# Nanobody substitutions against a Streptomyces acetyltransferase

The target was a GNAT superfamily N-acetyltransferase from Streptomyces.

Target sequence: MRRAHGDDEVRNWFSYVVVPKCETWVAVAEGSVIGLLVLDGEELEQLYLDPSWRGRGVGDRFMDLAKQQRPDGLGLWTFQVNGPAQRFYERHGFIAVEHTDGLRNEEHEPDVRYTWQPHE

Starting nanobody, numbered sequentially along the chain: DVQLQESGGGSVQAGGSLTLSCTASGLDYGWTVAGWYRQAPGKERELIATIWVYNFGGYKDSVQGRFIITRDNTGDNTKSTVTLQMNRLKPEDTAVYYCNTINQGDVEKTWGQGTRVTVSS

Predicted structure:
């Protein structure tokens, strides 16, 4: 069973989860970890930002980095109730391609599949 | 023409530190996003650290906490210096290190000669 969206749960930054087979990036500002990006193949598995650093462009920088590392395309899942995340991904050129009832995800929450492809 | 010049490499024992520097000339837009890459023998060049405007740094987990990328933001970005402080070096950090600029996902096509770092046990 897959995660329905990126990791929205706040984790203690001193104990964040590292998945050895994934490509993991850590954002740092003022000596502190403020964000996490996890890529698994073409899947954007996690994009987490410290709440006090949201709205300052860190997410935009992570998205630019993700596209650089995966120039052929990216995919992700997010919950249908998570309007802010959907607006963020759509602003970055992701397109919703499937809406589900959520029965196949661990949270049993309706989710949506987003994909991004480079433009010509 | 864009020219990138890396320096500061050398040989060091495991646990040691090195500071790499990068200068660039000929950039039309200056250093808006900069990155450090490395290429170990027989491997592809990989991005390991990047610095964004306002000095946010992004790091691969393999170097996070050990490497620190910084940029001089005090003036003309067309001649900015980008630095990589490498601490607690390990033999697996042995590689040729390159800097480059990243613009909207595109890496500048011209690469410098790099600076060699050798870490022995």
């Amino acid at each position: 069973m897959r995660r329905a969206h990126g990791d929205d749960e706040v984790r203690n930054w001193f104990s964040y989860v590292v998945v050895p087979k994934c490509e993991t990036w850590v954002a740092v500002a003022e000596g502190s970890v403020i964000g996490l990006l996890v890529l698994d193949g073409e899947e954007l598995e996690q994009l987490y930002l410290d709440p006090s650093w949201r709205g300052r462009g860190v997410g935009d920088r992570f998205m630019d980095l993700a596209k650089q590392q995966r120039p052929d395309g990216l995919g992700l899942w997010t919950f249908q109730v998570n309007g802010p995340a959907q607006r963020f991904y759509e602003r970055h050129g992701f397109i919703a391609v499937e809406h589900t009832d959520g029965l196949r995800n661990e949270e049993h929450e309706p989710d949506v599949r987003y994909t991004w492809q480079p433009h010509e | 023409d864009v020219q990138l010049q890396e320096s500061g490499g050398g040989s060091v024992q495991a646990g040691g530190s090195l500071t790499l520097s990068c200068t660039a000339s000929g950039l039309d837009y200056g250093w808006t996003v900069a990155g450090w890459y490395r290429q170990a023998p027989g491997k592809e060049r990989e991005l390991i650290a990047t610095i964004w405007v306002y000095n946010f740094g992004g790091y691969k987990d393999s170097v996070q906490g050990r490497f620190i990328i910084t940029r001089d933001n005090t003036g003309d970005n067309t001649k900015s210096t980008v630095t990589l402080q490498m601490n607690r070096l390990k033999p697996e950090d042995t590689a040729v290190y390159y800097c480059n600029t990243i613009n909207q996902g595109d890496v500048e096509k011209t690469w410098g000669q790099g600076t060699r770092v050798t870490v022995s046990s």

All structures and binding effects here were computed rather than measured, and may be mistaken.

## 1. G57Q

G57Q, in CDR2, was predicted to boost binding and became the running best. Glutamine kept glycine's backbone hydrogen bond to target V28, and binder F56 gained contact with target I34. Since this segment paired with a target strand, a residue more inclined to strand geometry may have steadied it.

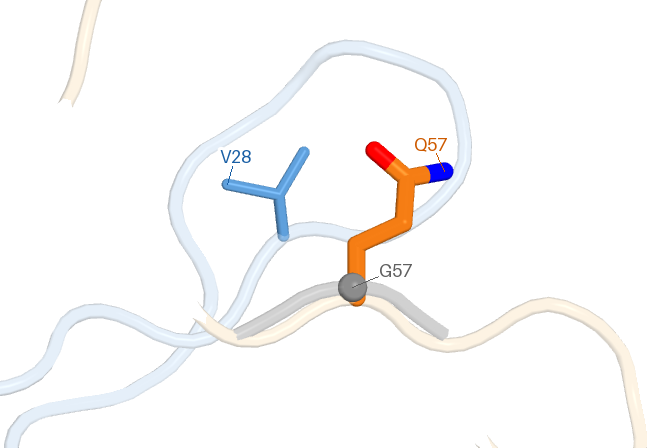
G57Q beside target V28, with the old side chain gray, the new one orange and target residues blue. Throughout, dashed lines are the polar contacts of just the one model drawn; only those that persist from model to model count as bonds in the text.

## 2. G58D

G58D was far inferior by the score. Glycine had only grazed target W25 and V26; aspartate lay against W25 and formed a salt bridge with target R61. Binder W52 meanwhile traded target F62 for G57 and V58. The salt bridge probably could not repay placing a carboxylate in largely hydrophobic surroundings.

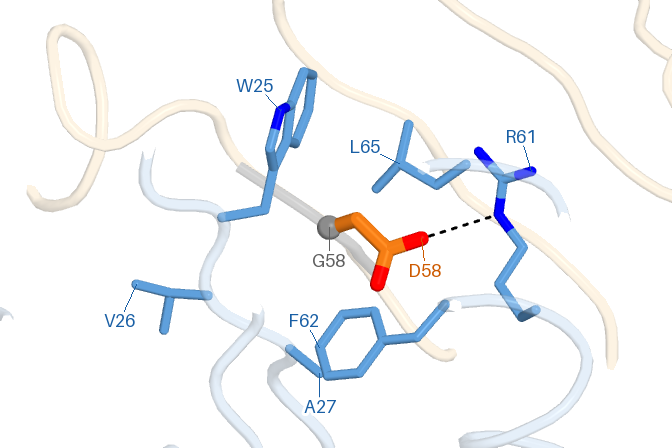
G58D with target W25, V26, R61 and F62.

## 3. F56K

With F56K, the nanobody was much less likely to bind, by the model. The CDR2 phenylalanine had rested against target A29, I34, W53, R56 and V58, whereas the variant could not be placed reliably. Lysine's charge presumably suited this mostly nonpolar patch poorly, especially near an arginine.

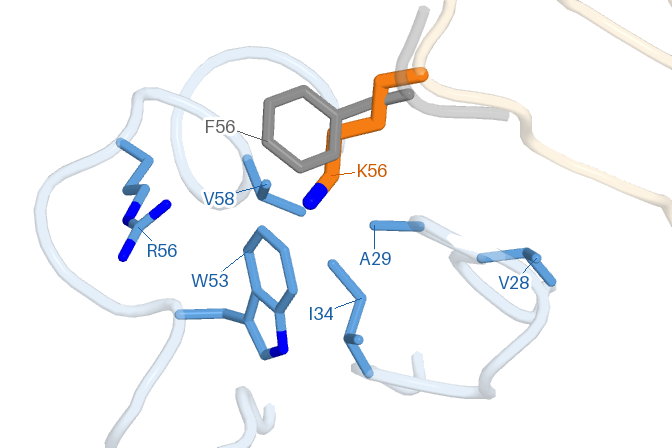
F56K overlaid on the earlier pose, with target A29, I34, W53, R56 and V58.

## 4. W52F and F56H

Together, W52F and F56H were predicted to be strongly deleterious. Binder W52, also in CDR2, had covered the target's helical R61 and F62, and no dependable pose remained. A smaller ring at 52 or a more polar one at 56 could have been responsible.

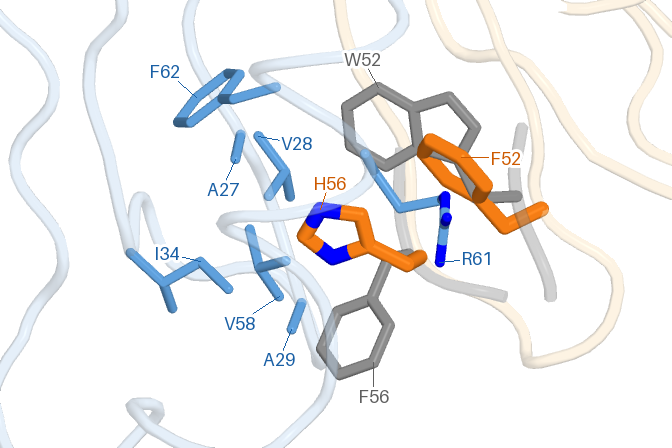
W52F and F56H overlaid on the earlier pose, with target A29, V58, R61 and F62.

## 5. V53T and Y54N

The CDR2 pair V53T and Y54N was superior by the score and was carried forward. Neither position touched the target consistently before or after, so the contacts did not explain the gain. Polar side chains may simply have suited an exposed stretch of loop.

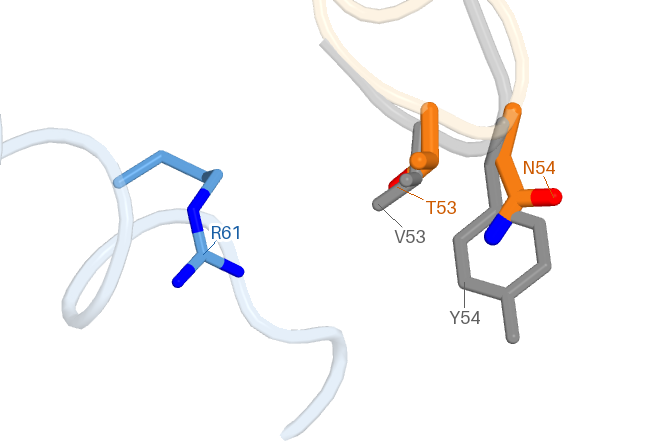
V53T and Y54N with target R61.

## 6. W52V and Y59K

Combining W52V with Y59K was predicted to diminish binding sharply. In the running best, W52 lay against target A27, R61 and F62, while CDR2 residue Y59 made a backbone hydrogen bond to target V26 and leaned on V28. Removing both aromatic rings left the placement uncertain, plausibly through lost packing.

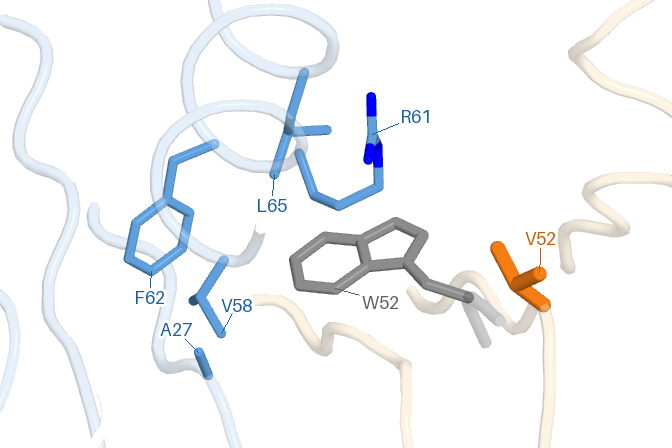
W52V overlaid on the earlier pose, with target A27, R61 and F62.

## 7. F56G and I102E

F56G with I102E was inferior by the score. Glycine merely brushed target V28 and A29, giving up phenylalanine's packing on A29, W53, R56 and V58. In CDR3, glutamate lost isoleucine's marginal contact with target Q68. The missing ring seemed the likelier cause, though this variant did not isolate it.

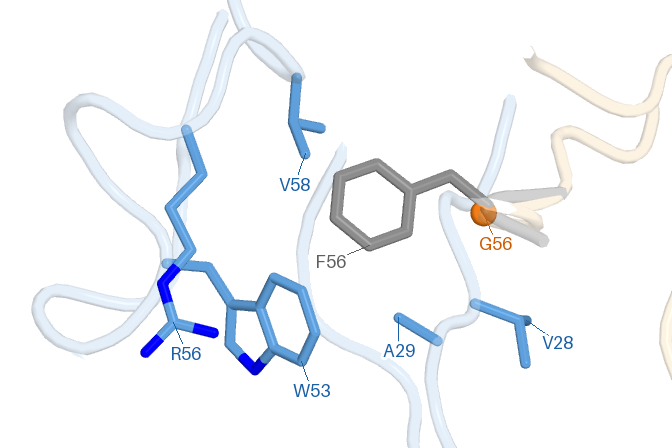
F56G with target V28, A29, W53, R56 and V58.

## 8. F56Y

F56Y made the nanobody far less likely to bind, by the model. Adding just a hydroxyl to the ring that met target A29, W53, R56 and V58 left no trustworthy pose. The site may have lacked room or a hydrogen-bond partner for it.

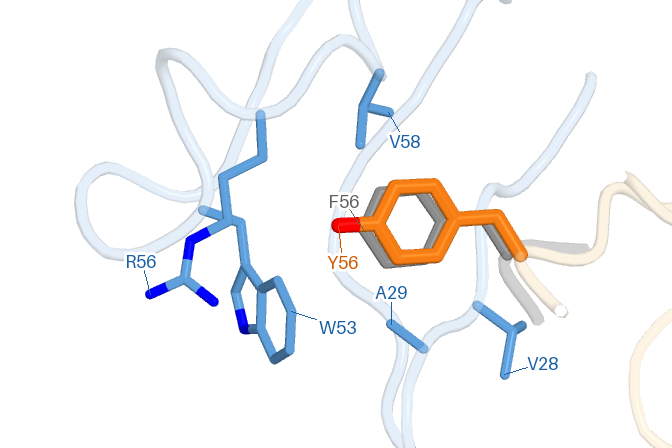
F56Y overlaid on the earlier pose, with target A29, W53, R56 and V58.

## 9. Q57K and G58D

Q57K plus G58D was predicted to be highly deleterious. These charges entered the segment hydrogen-bonded to target V28 and skirting W25 to A27, and the model could not settle on a complex. G58D alone had already fared badly, so little could be learned about the lysine.

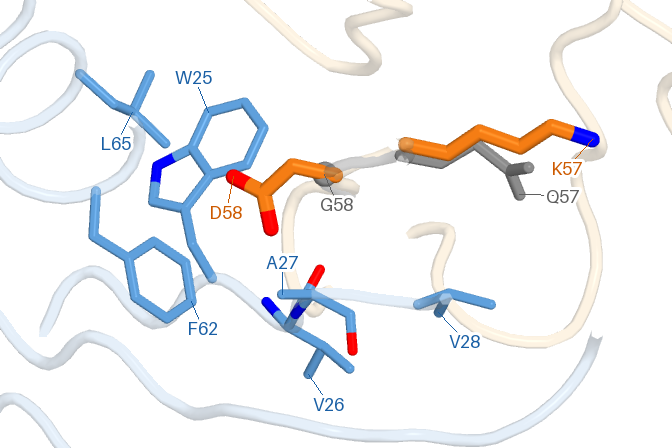
Q57K and G58D overlaid on the earlier pose, with target W25, V26, A27 and V28.

## 10. F56L and I102T

F56L with I102T was predicted to be beneficial, giving a new running best. Leucine left target A29, W53 and R56, kept V58, and joined binder W52 against target R61 and F62. Binder Q57 gained packing on target V28, while threonine, like isoleucine, scarcely reached target Q68. Leucine's fit against the helix was a plausible explanation, but the two substitutions were not separated.

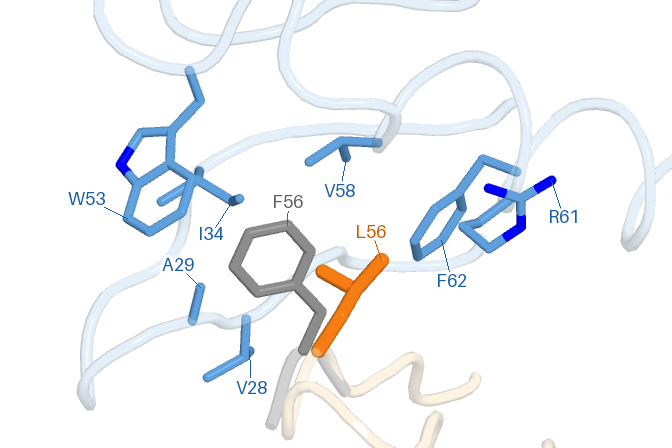
F56L with target A29, W53, V58, R61 and F62.

## 11. G58F and Y59W

G58F and Y59W together were predicted to be roughly neutral and were not kept. Phenylalanine reached target W25, A27, R61, F62 and L65, and tryptophan preserved tyrosine's backbone bond to target V26 and packing on V28. However, binder W52 and L56 both lost target F62, and binder Q57 lost its packing on V28. There was evidently room at 58, but the new contacts seemed to displace existing ones.

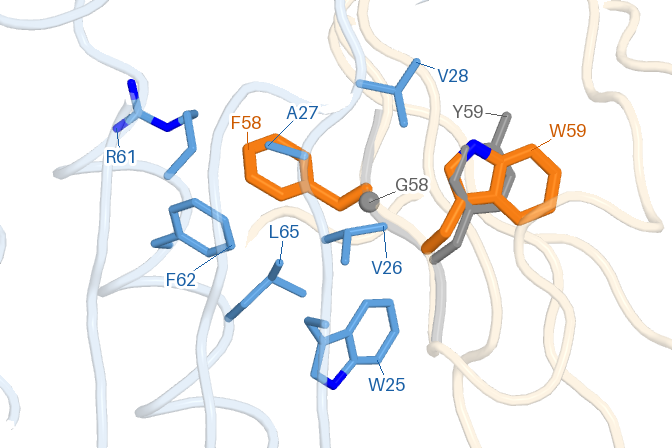
G58F and Y59W with target W25, V28, R61, F62 and L65.

## 12. G58D

On the current running best, G58D was predicted to diminish binding greatly. Aspartate met target W25, this time without a salt bridge, and the pose shifted. Binder L56 lost target R61 and F62, and binder W52 lost F62. New contacts from binder V33 to target R61 and binder W52 to target G57 apparently did not compensate. Since the variant with phenylalanine here had been tolerated, charge looked more troublesome than size.

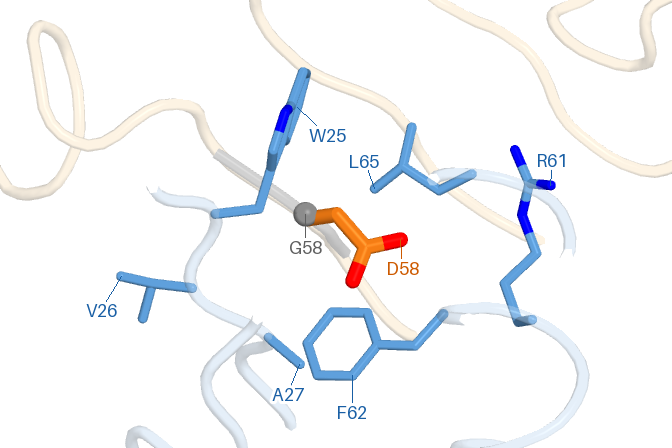
G58D with target W25, V26, R61 and F62.

## 13. L56S and Y59R

The variant carrying L56S and Y59R was far inferior by the score. Serine touched target A29 instead of V58, R61 and F62. Arginine retained the backbone bond to target V26 and contact with V28; binder Q57 lost its V28 packing, while binder W52 gained target A27. Losing leucine's cover of the helix probably mattered, though arginine may have contributed.

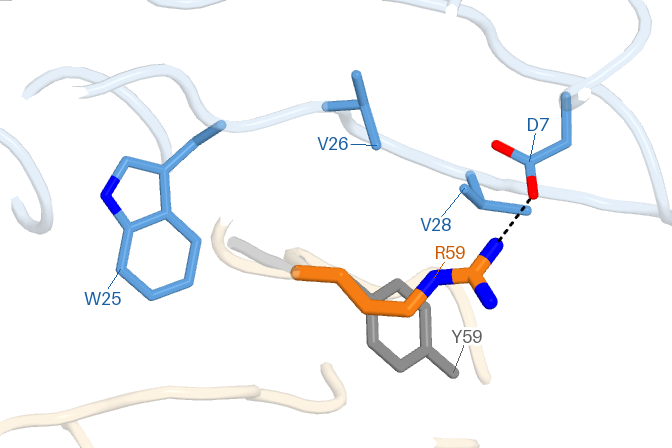
Y59R with target D7, W25, V26 and V28.

## 14. L56E and Y59M

Pairing L56E with Y59M left the nanobody less likely to bind, by the model. Glutamate lay against target W53, abandoning V58, R61 and F62. Methionine kept the backbone bond to target V26 but not tyrosine's packing on V28. Either loss of nonpolar contact could have explained the decline.

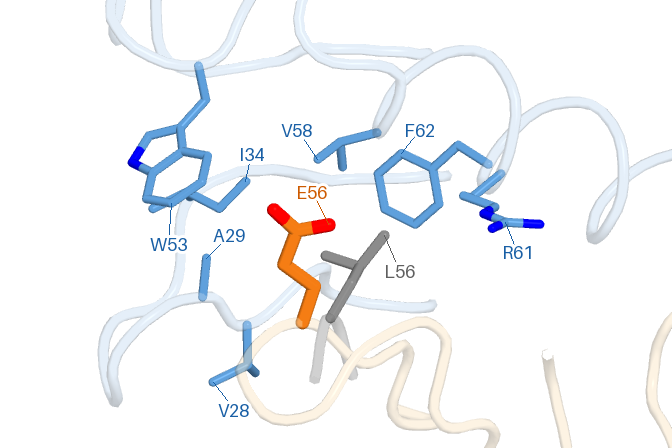
L56E with target W53, V58, R61 and F62.

## 15. Q57N and Y59D

Q57N together with Y59D was predicted to be severely deleterious. The original residues had made backbone bonds to target V28 and V26 and both packed against V28; the variant had no credible placement. Asparagine and aspartate are short and favor strands poorly, which may have undermined the pairing.

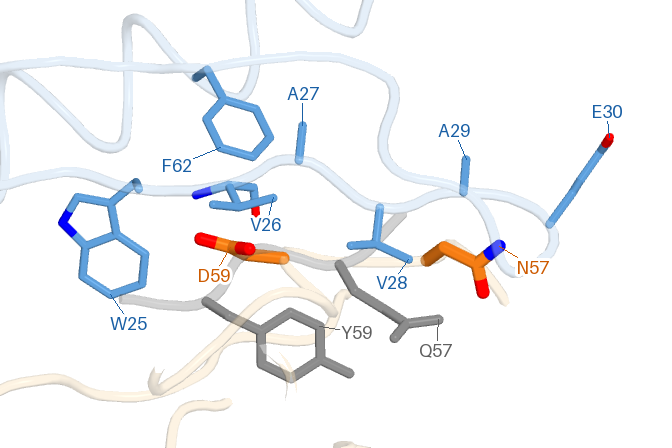
Q57N and Y59D overlaid on the earlier pose, with target V26, A27 and V28.

## 16. W52T and L56R

By the score, W52T with L56R was markedly inferior. Both binder residues covering target R61 and F62 were replaced, and the complex became ill-defined. Threonine offered much less surface than tryptophan, and arginine may have been repelled by R61.

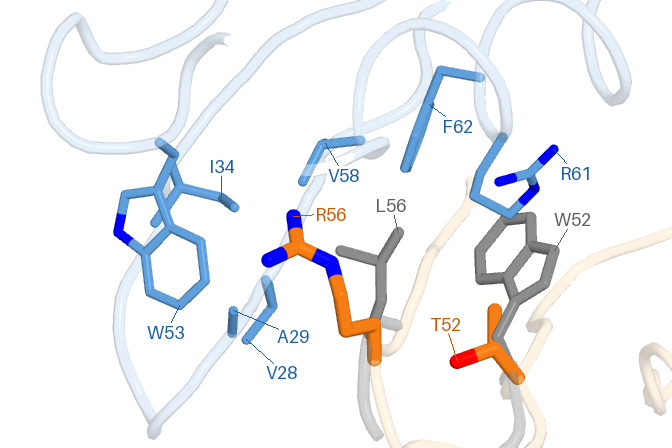
W52T and L56R overlaid on the earlier pose, with target V58, R61 and F62.

## 17. L56I and Y59L

L56I and Y59L were jointly predicted to diminish binding steeply. The pose moved, neither new residue held a consistent target contact, and binder Q57 lost its packing on target V28. Hydrophobicity alone was apparently insufficient: isoleucine's branching near the backbone or the loss of tyrosine's flat ring may have spoiled the fit.

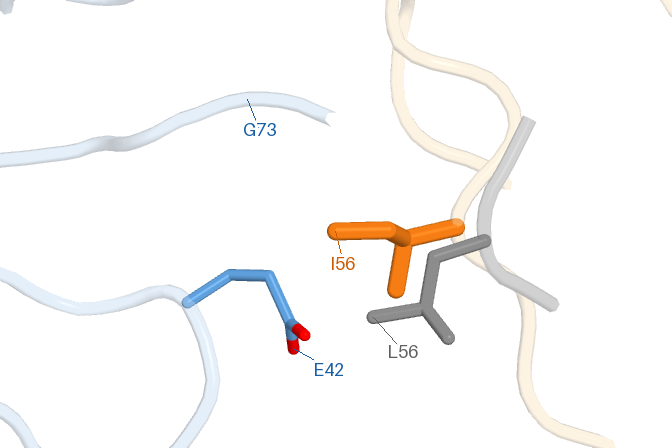
L56I, with the old binder overlaid on the new pose, and target E42 and G73.

## 18. G58D and T102E

With G58D and T102E, the nanobody was much less likely to bind, by the model. Glycine had lightly touched target W25, V26 and F62, and threonine target Q68; the variant gave no reliable pose. The aspartate's earlier behavior could account for this, leaving glutamate's effect unknown.

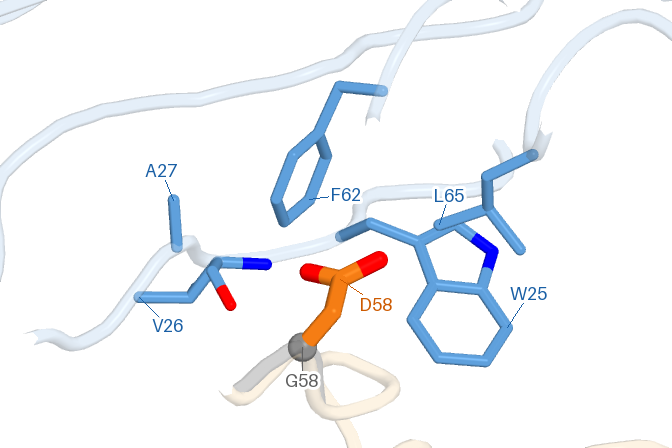
G58D overlaid on the earlier pose, with target W25, V26 and F62.

## What the predictions favor

The overall best was variant 10, carrying V53T, Y54N, F56L, G57Q and I102T. It was far superior to the start by the score, with a confidently modelled interface.

Final sequence: DVQLQESGGGSVQAGGSLTLSCTASGLDYGWTVAGWYRQAPGKERELIATIWTNNLQGYKDSVQGRFIITRDNTGDNTKSTVTLQMNRLKPEDTAVYYCNTTNQGDVEKTWGQGTRVTVSS

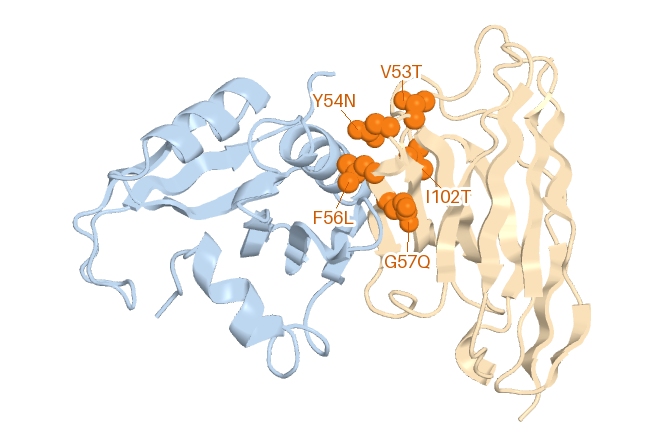
The final complex, with the target pale blue, the binder pale orange and side chains differing from the start as orange spheres.

The predictions favored a binder that paired with the target's strand while covering the neighboring helix. Binder Q57, Y59 and D61 made backbone hydrogen bonds to target V28, V26 and T24, with glutamine preferred over glycine at 57 and an aromatic ring retained at 59. Binder W52 and L56 supplied large aromatic and aliphatic surfaces against target R61 and F62, with L56 also reaching V58.

The framework contacts were never varied: binder Y37 hydrogen-bonded to target Q68, L47 met target W25, K60 met target E23 and W25, and Q64 met target V26. Small polar residues were accommodated at binder positions 53, 54 and 102.

The clearest things to avoid were aspartate at binder position 58, where glycine sufficed, and lysine or tyrosine at 56. Variants that shrank W52, put other polar residues at 56 or removed the ring at 59 were also disfavored, although each carried a second substitution.